A minibinder for a mixed polar and nonpolar site on L-fuculose phosphate aldolase

A surface that mixes hydrocarbon with charge poses a double problem: a binder must cover the nonpolar groups while compensating any polar group that it deprives of water. This site on bacterial L-fuculose phosphate aldolase was such a surface, with leucine, isoleucine and proline set among threonine, aspartate and arginine in its helices and loops.

Target sequence: MKLLKERSDIVNYCKQMRRTGLTKGTGGNISIFNRQSNLIAISPSGVAYERMTPIDVVIVDIDGNVIEGIRQPSSEIAMHLMCYTRPNITSVVHTHSTHCMVLAALQWELPAIHYLQALAGGPTVRCAPYETYGSVGLAQTAKEAIADRYACLLANHGLLTIGHSIEAAFSLATQIEQLAEVYLKAKQAGEPQLLDEAEIKRLLVKFETYGQKRFY

Starting binder: MSKLTPEERALRRKFIAMSMDVLNAMMNGEIIPGDDGYDYTGYTPEEIAYYQKGIAELKEEAAQ

Predicted starting complex, target first:
């Protein structure tokens, strides 16, 4: 069975995504790129997370051809493949989490509400313009919005995160959902005091040089 | 490496158990309701055969 470790991680993180409320139903999708084999494991389309097993995970090549699996790959496969044009990226997470969906419906960026936002790679989490789900157009606008970053919002849709590991990409998705909630609640209570771009740039350097290194 | 570590073998056993639960549900005609109102019962003979093949492959790997 190809990419058994990656299949395991996809099943575990997909179930966690559903369990922790980062999505409802069968929304959201996860992929992992094994760069040594040049193969991508991706979550299936239309499989309930409660039922998902490693057998349901689809293996594709870098062109999106199915190499192994009975299921259809996620309908967002074009968006996932576009993310892997970035060097050293090995994981893509897409969620339909509530507060990110509110920002996406407003077509707002998430501004620098908290110092942990620097983990997203810049002063804002951009919002890609609306495109129909599963389209090449969505993949193209997502690529532009996530450029030089590790996260973007998708207008009227949800959140996209990328990382050097599934742990990093998924942790970032969880964190941005929390920061989206903080930002929206702060806006309801008053005018949020934001960190400036210079402080975010300083924090990016600080995160690379202290403690455990994380490659975004 | 031609031989699995204990951890790699345990992972295969866990997936065999998980996949057997789903295979039994498919063969018994059990409905797996989604919270989006969709019925996720995959009963096609092709799907059942693919699950049986995948489980057999994992068992063979775990035995080595």
């Amino acid at each position: 069975m190809k990419l058994l470790k990656e299949r395991s991680d996809i099943v575990n993180y997909c179930k966690q995504m559903r369990r922790t409320g980062l999505t409802k139903g069968t929304g959201g999708n996860i992929s992992i790129f094994n760069r040594q084999s040049n193969l991508i494991a991706i979550s299936p389309s239309g499989v309930a997370y409660e039922r998902m097993t490693p057998i349901d995970v689809v293996i594709v090549d870098i062109d999106g051809n199915v190499i192994e699996g009975i299921r259809q790959p996620s309908s967002e496969i074009a968006m996932h493949l576009m993310c892997y044009t970035r060097p050293n990226i090995t994981s893509v997470v897409h969620t339909h989490s509530t507060h990110c969906m509110v920002l996406a419906a407003l077509q707002w960026e998430l501004p620098a509400i908290h110092y942990l936002q620097a983990l997203a790679g810049g002063p804002t989490v951009r919002c890609a313009p609306y495109e129909t789900y599963g389209s090449v157009g969505l993949a193209q606008t997502a690529k532009e919005a996530i450029a030089d970053r590790y996260a973007c919002l998708l207008a009227n849709h949800g959140l996209l995160t990328i990382g050097h590991s599934i742990e990093a990409a998924f942790s970032l998705a969880t964190q941005i959902e929390q920061l989206a909630e903080v930002y929206l609640k702060a806006k309801q209570a008053g005018e949020p005091q934001l960190l400036d771009e210079a402080e975010i740039k300083r924090l990016l350097v600080k995160f690379e040089t202290y403690g455990q290194k994380r490659f975004y | 490496m031609s031989k699995l570590t204990p951890e790699e073998r345990a992972l295969r056993r866990k997936f065999i158990a998980m996949s057997m639960d789903v295979l039994n549900a498919m063969m018994n005609g059990e409905i797996i309701p989604g919270d989006d109102g969709y019925d996720y019962t995959g009963y096609t003979p092709e799907e059942i055969a693919y699950y049986q093949k995948g489980i057999a492959e994992l068992k063979e790997e775990a035995a080595q």

The 64-residue binder met the site with two helices and the loop between them. Each variant carried one or more replacements in the baseline, the best design up to that point. All structures and effects on binding were computed, and none was tested by experiment.

1. F15I, M18E and I32L were made together. In the binder's first helix, F15 had rested against target L4, S8 and P54, and M18 against target T53, while loop residue I32 had met target R51. Predicted binding moved sharply downward. No reliable bound arrangement emerged, so the loss could not be assigned to any one replacement.

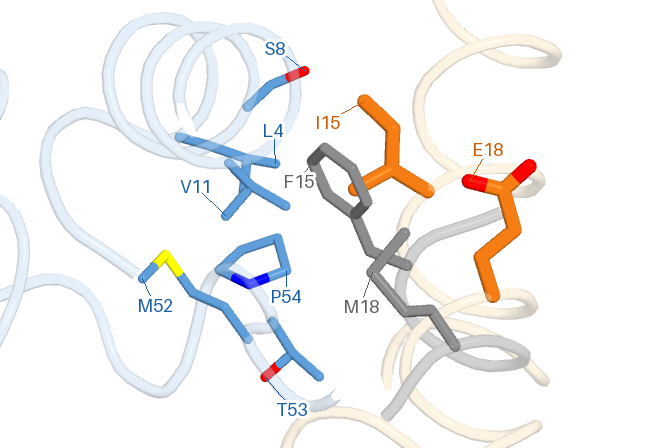
F15I and M18E overlaid on the baseline pose near target L4, S8, T53 and P54, with old side chains gray, new ones orange and target residues blue. In every panel, a dashed line is a polar contact in that particular model; the text counts only contacts that most of the models share.

2. F15I alone changed the aromatic residue that had touched target L4, S8 and P54. This variant was predicted to bind more strongly and became the baseline. The isoleucine kept target L4 and P54 but gave up S8, and binder L11 moved from target S8 to L4 and K5. The smaller, branched side chain probably let the helix settle more comfortably on this nonpolar patch.

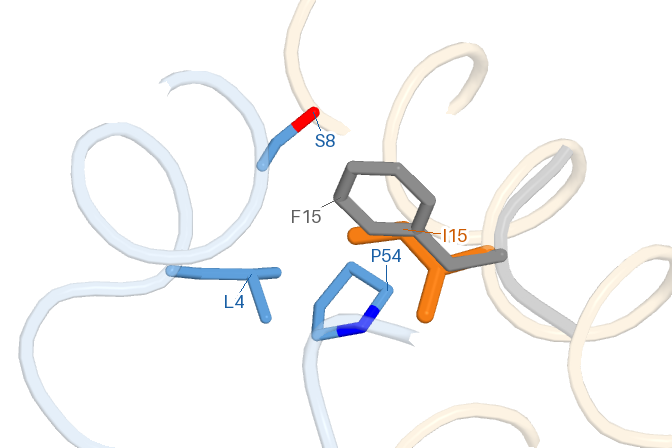
F15I beside target L4, S8 and P54.

3. L11D put a carboxylate in place of the first-helix leucine lying against target L4 and K5. The prediction flagged little change in affinity, and the leucine was retained. Aspartate made no persistent contact with the target, which suggested that the packing at this position contributed little.

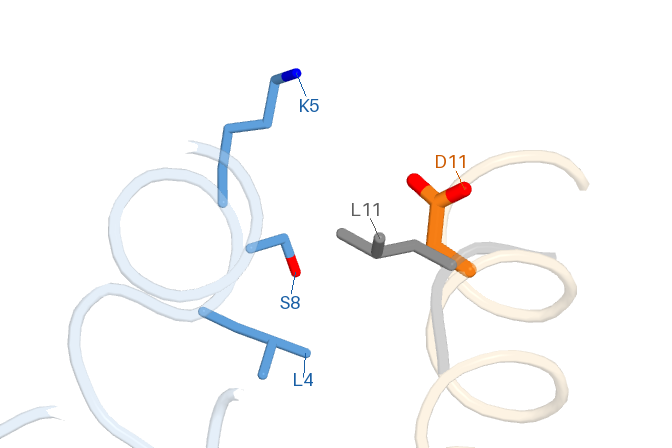
L11D beside target L4, K5 and S8.

4. I15V, D35Y and G54M spanned the binder. I15 had touched target L4 and P54, loop residue D35 had formed a salt bridge with target R18 while close to the like charge of target E50, and second-helix G54 had grazed target M1 and I55. After these replacements, predicted affinity was far lower, and none was kept. The complex could not be modelled with confidence. Loss of the salt bridge, reduced packing and crowding by methionine were all possible causes.

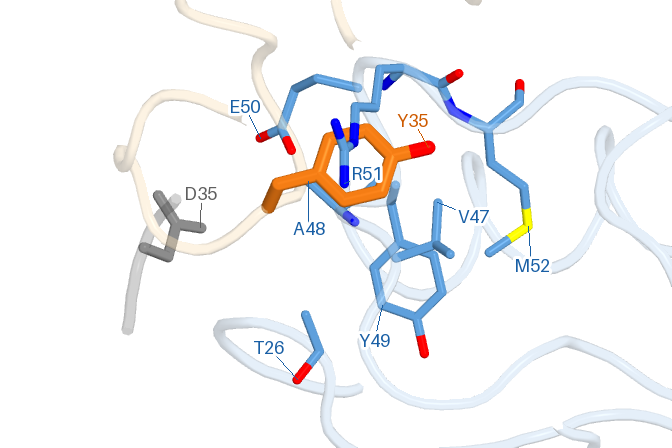
D35Y overlaid on the baseline pose near target T26, A48, E50 and R51.

5. R12H replaced the first-helix arginine that had lain against target L4. What it did to predicted binding was reduce it greatly, so arginine stayed. The variant found no dependable placement. Arginine has a flexible hydrocarbon stem beneath its charge, and the shorter histidine may have been unable to reproduce its packing against leucine.

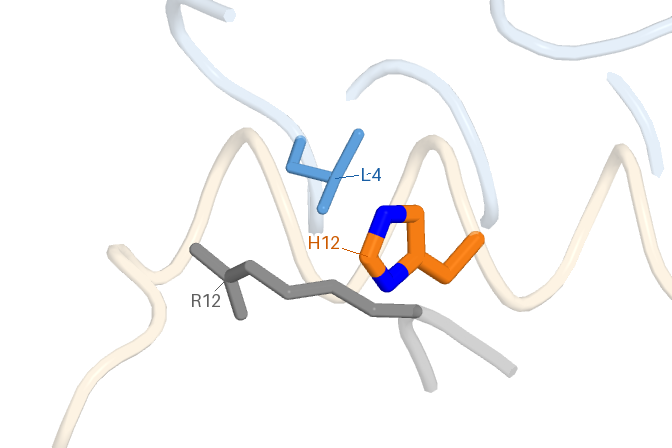
R12H overlaid on the baseline pose beside target L4.

6. E46Q removed the charge from a second-helix residue that had only brushed target I70. Computed binding moved in neither direction to any real extent, and the baseline stood. Glutamine made the same glancing contact, so the charge appeared to matter little.

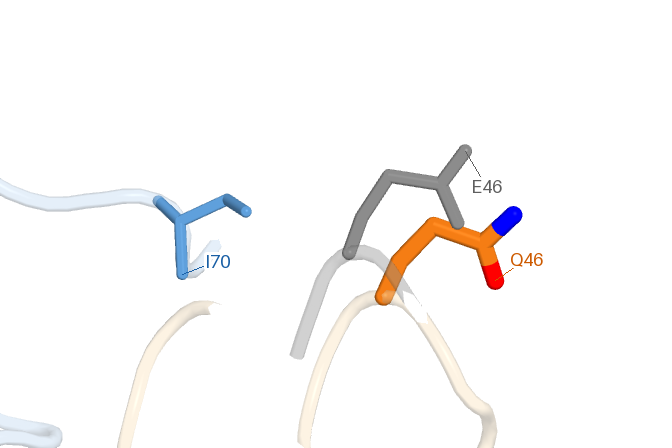
E46Q beside target I70.

7. I32Y, G54A and E57L were combined. Binder I32 had leaned on target R51, while in the second helix G54 had lightly touched target M1 and I55, and E57 had just reached target M1. The variant was predicted to bind far less strongly than the baseline and was set aside. Without a trustworthy complex, the effect of a bulky ring in the loop could not be separated from those of the helix replacements.

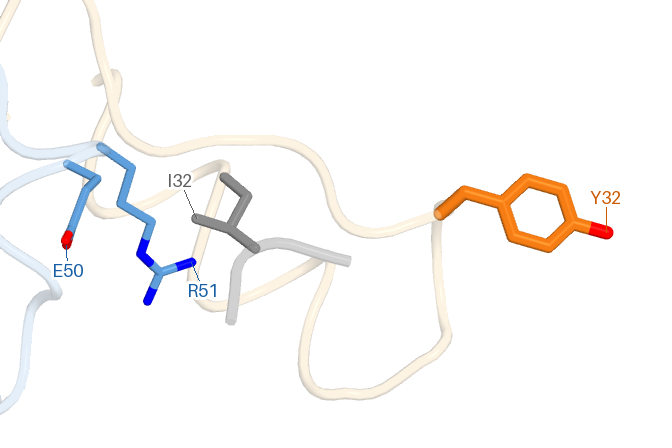
I32Y overlaid on the baseline pose near target E50 and R51.

8. Y51F removed the hydroxyl from a second-helix tyrosine that had hydrogen-bonded to target T53 and D56 and packed against both, as well as target I55. The calculation flagged a large loss of affinity, and tyrosine was kept. No convincing bound structure remained. Because phenylalanine preserved the ring, the hydroxyl was the likely key: it can both donate and accept hydrogen bonds, satisfying polar groups that a bare ring would merely shield from water.

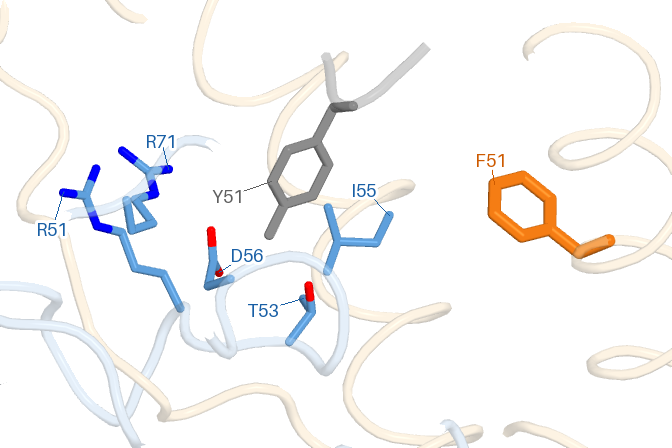
Y51F overlaid on the baseline pose near target T53, I55 and D56.

9. Y43L, E47N and E61Q each altered a polar contact. Binder loop residue Y43 had packed against and hydrogen-bonded to target R51; in the second helix, E47 had formed a salt bridge with target R71, and E61 a hydrogen bond to the backbone of target M1. Afterward, the expected affinity was much lower, and the baseline was unchanged. The binder's placement was uncertain. Leucine could not supply the tyrosine's hydrogen bond, nor asparagine the glutamate's charge, but neither effect was isolated.

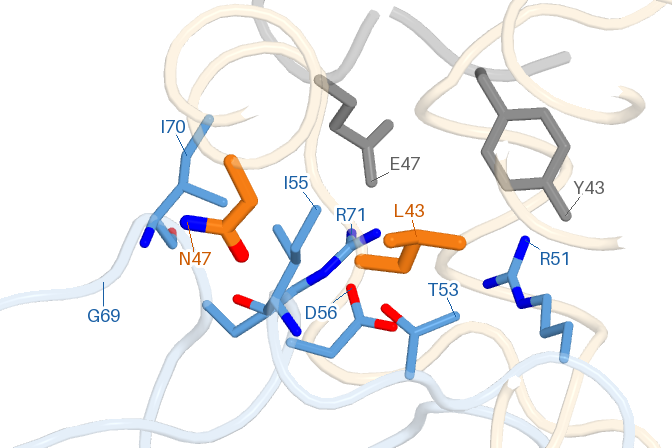
E47N and Y43L overlaid on the baseline pose near target R51, D56, I70 and R71.

10. I32M, Y43R and E61N changed the loop residues that had rested on target R51, along with the glutamate bonded to the backbone of target M1. Their joint effect was to weaken modelled binding severely, and they were dropped. No well-defined complex was obtained. Repulsion between the new arginine and target R51 was one plausible contributor.

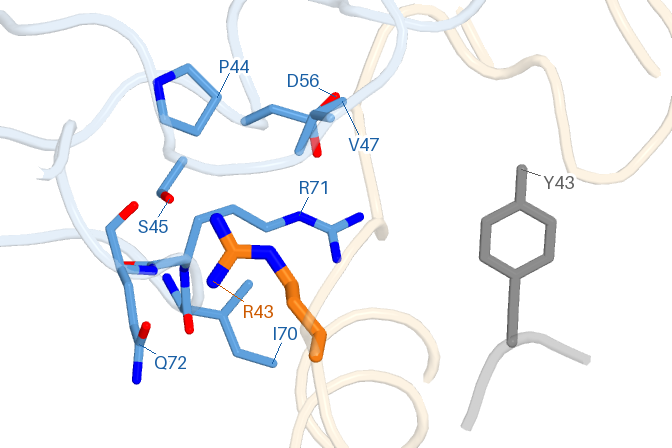
Y43R overlaid on the baseline pose near target V47, D56, I70 and R71.

11. I32R alone placed a positive charge where the binder's isoleucine had met target R51. The direction of predicted binding was steeply downward, so isoleucine remained. The arginine held no lasting contact, and the binder shifted: its V22 left target R51, its D35 lost the salt bridge to target R18, and its Y51 lost the hydrogen bond to target T53. Exchanging nonpolar packing for a like charge apparently unsettled the interface well beyond the replaced residue.

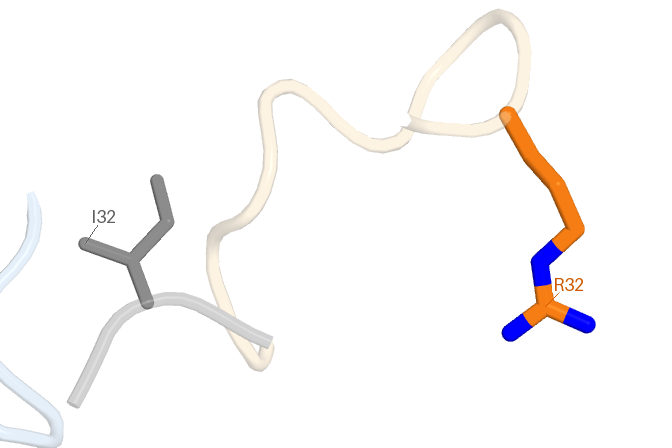
I32R, with the earlier binder overlaid on the variant's pose.

12. Y43K replaced the loop tyrosine that had offered target R51 both packing and a hydrogen bond. The variant was expected to bind much more weakly than the baseline and was not adopted. It could not be placed reliably on the target. Lysine lacked the flat ring and brought a positive charge toward an arginine, and either difference could have been responsible.

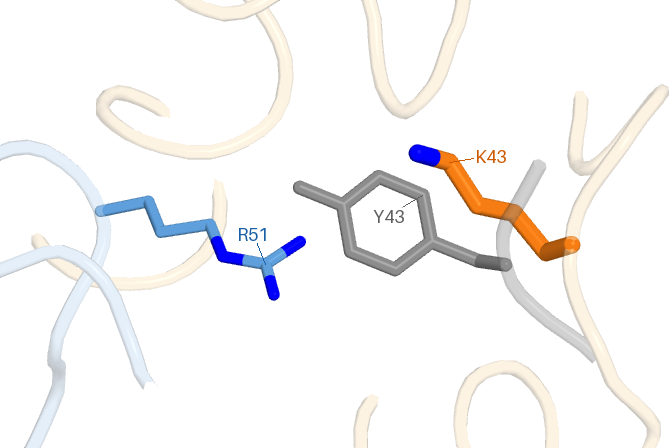
Y43K overlaid on the baseline pose beside target R51.

13. I55F enlarged a residue in the binder's second helix that had made only slight contact with the target's own I55. A large affinity loss was flagged in the prediction, and the baseline held. No credible bound arrangement was found. The slight original contact did not explain so large an effect, although the ring may have crowded the interface or disturbed the binder's fold.

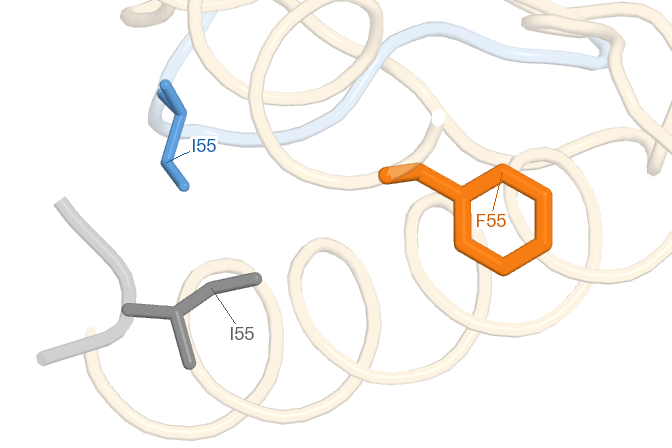
Binder I55F overlaid on the baseline pose beside target I55.

14. M18E, G54N and A62L were made together. Binder M18 had lain against target T53, G54 had skimmed target M1 and I55, and A62, late in the second helix, had made no regular contact. After these replacements, predicted affinity was higher, and all three entered the baseline. Binder N54 now packed against target M1 and I55, and binder S19 gained contact with target I55. E18 only grazed target N12, T53 and P54, and L62 still had no steady partner on the target. Asparagine may have filled space left by glycine, but its contribution was not tested separately.

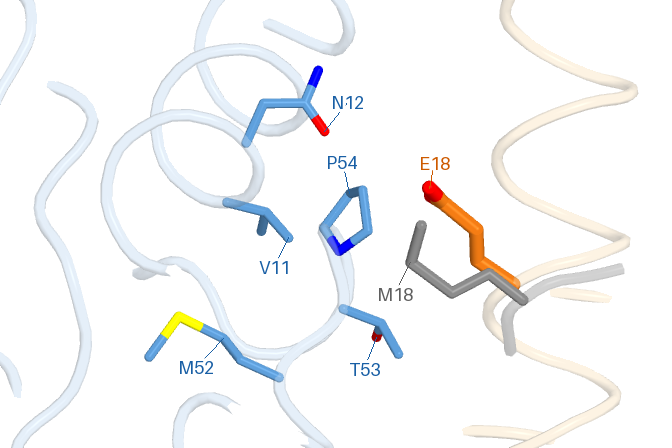
M18E beside target N12, T53 and P54.

15. L11R, I15E and N54K introduced charges where binder L11 had touched target L4 and K5, I15 had touched target L4 and P54, and N54 had touched target M1 and I55. What they did to computed binding was cut it drastically, and none was carried forward. The modelled complex was too uncertain to interpret. The cost of stripping water from charges on a largely nonpolar surface offered a likely explanation.

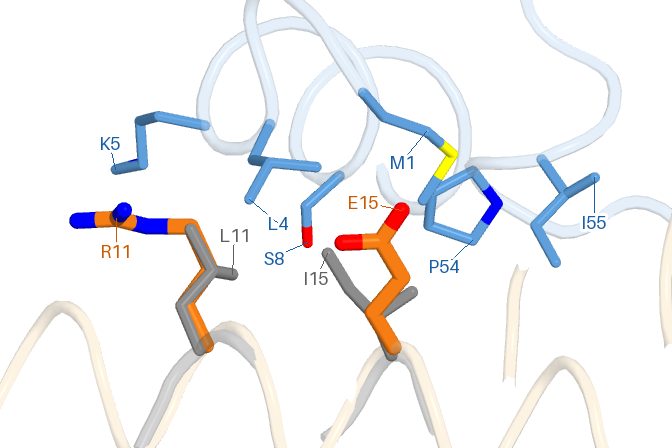
I15E and L11R overlaid on the baseline pose near target L4, K5, S8 and P54.

16. L11V, I32P and E46D altered binder residues that had rested, respectively, on target L4 and K5, on R51, and on I70. Predicted binding stayed about level, and the baseline was retained. Valine and proline preserved their predecessors' contacts, while the shorter aspartate only just reached target I70. Compact nonpolar side chains thus seemed adequate at binder positions 11 and 32, at least in this combination.

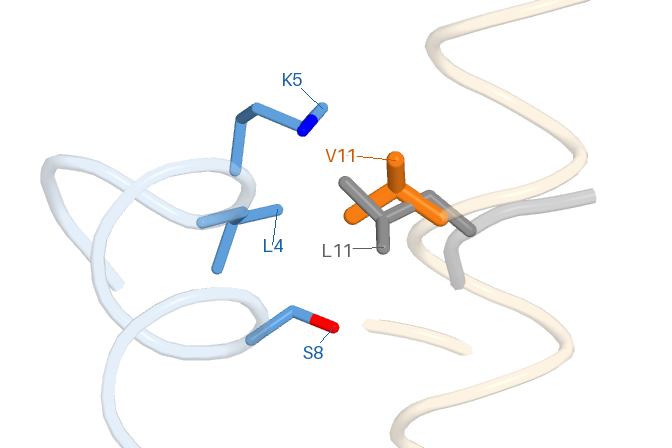
L11V beside target L4, K5 and S8.

The best design was variant 14, which carried F15I, M18E, G54N and A62L. It was predicted to bind far better than the starting binder, and its interface was modelled with confidence.

Final sequence: MSKLTPEERALRRKIIAESMDVLNAMMNGEIIPGDDGYDYTGYTPEEIAYYQKNIAELKEELAQ

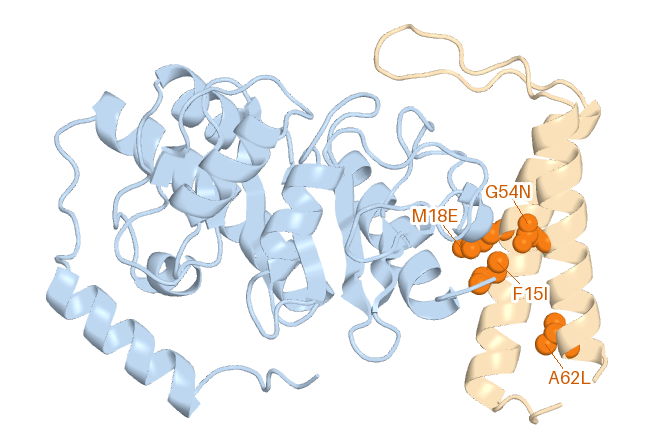
The whole final complex, with the target pale blue, the binder pale orange and the side chains of F15I, M18E, G54N and A62L as orange spheres.

On the nonpolar part of the site, the predictions favored closely fitted side chains: isoleucine over phenylalanine at binder position 15 against target L4 and P54, arginine over histidine at position 12 against target L4, and isoleucine over phenylalanine at position 55. Asparagine at binder position 54, against target M1 and I55, was favored only as part of a group. On the polar part, they favored tyrosine at binder position 51, with its hydroxyl serving target T53 and D56, and both tyrosine at position 43 and a compact nonpolar residue at position 32 beside target R51. The best design also had salt bridges from binder E30, D35 and E47 to target R51, R18 and R71, respectively, although none was tested alone. Binder positions 11 and 46 appeared tolerant. The changes to avoid, by these predictions, were placing positive charge beside target R51, removing the hydroxyl of binder Y51, and adding several charges at once over the nonpolar patch.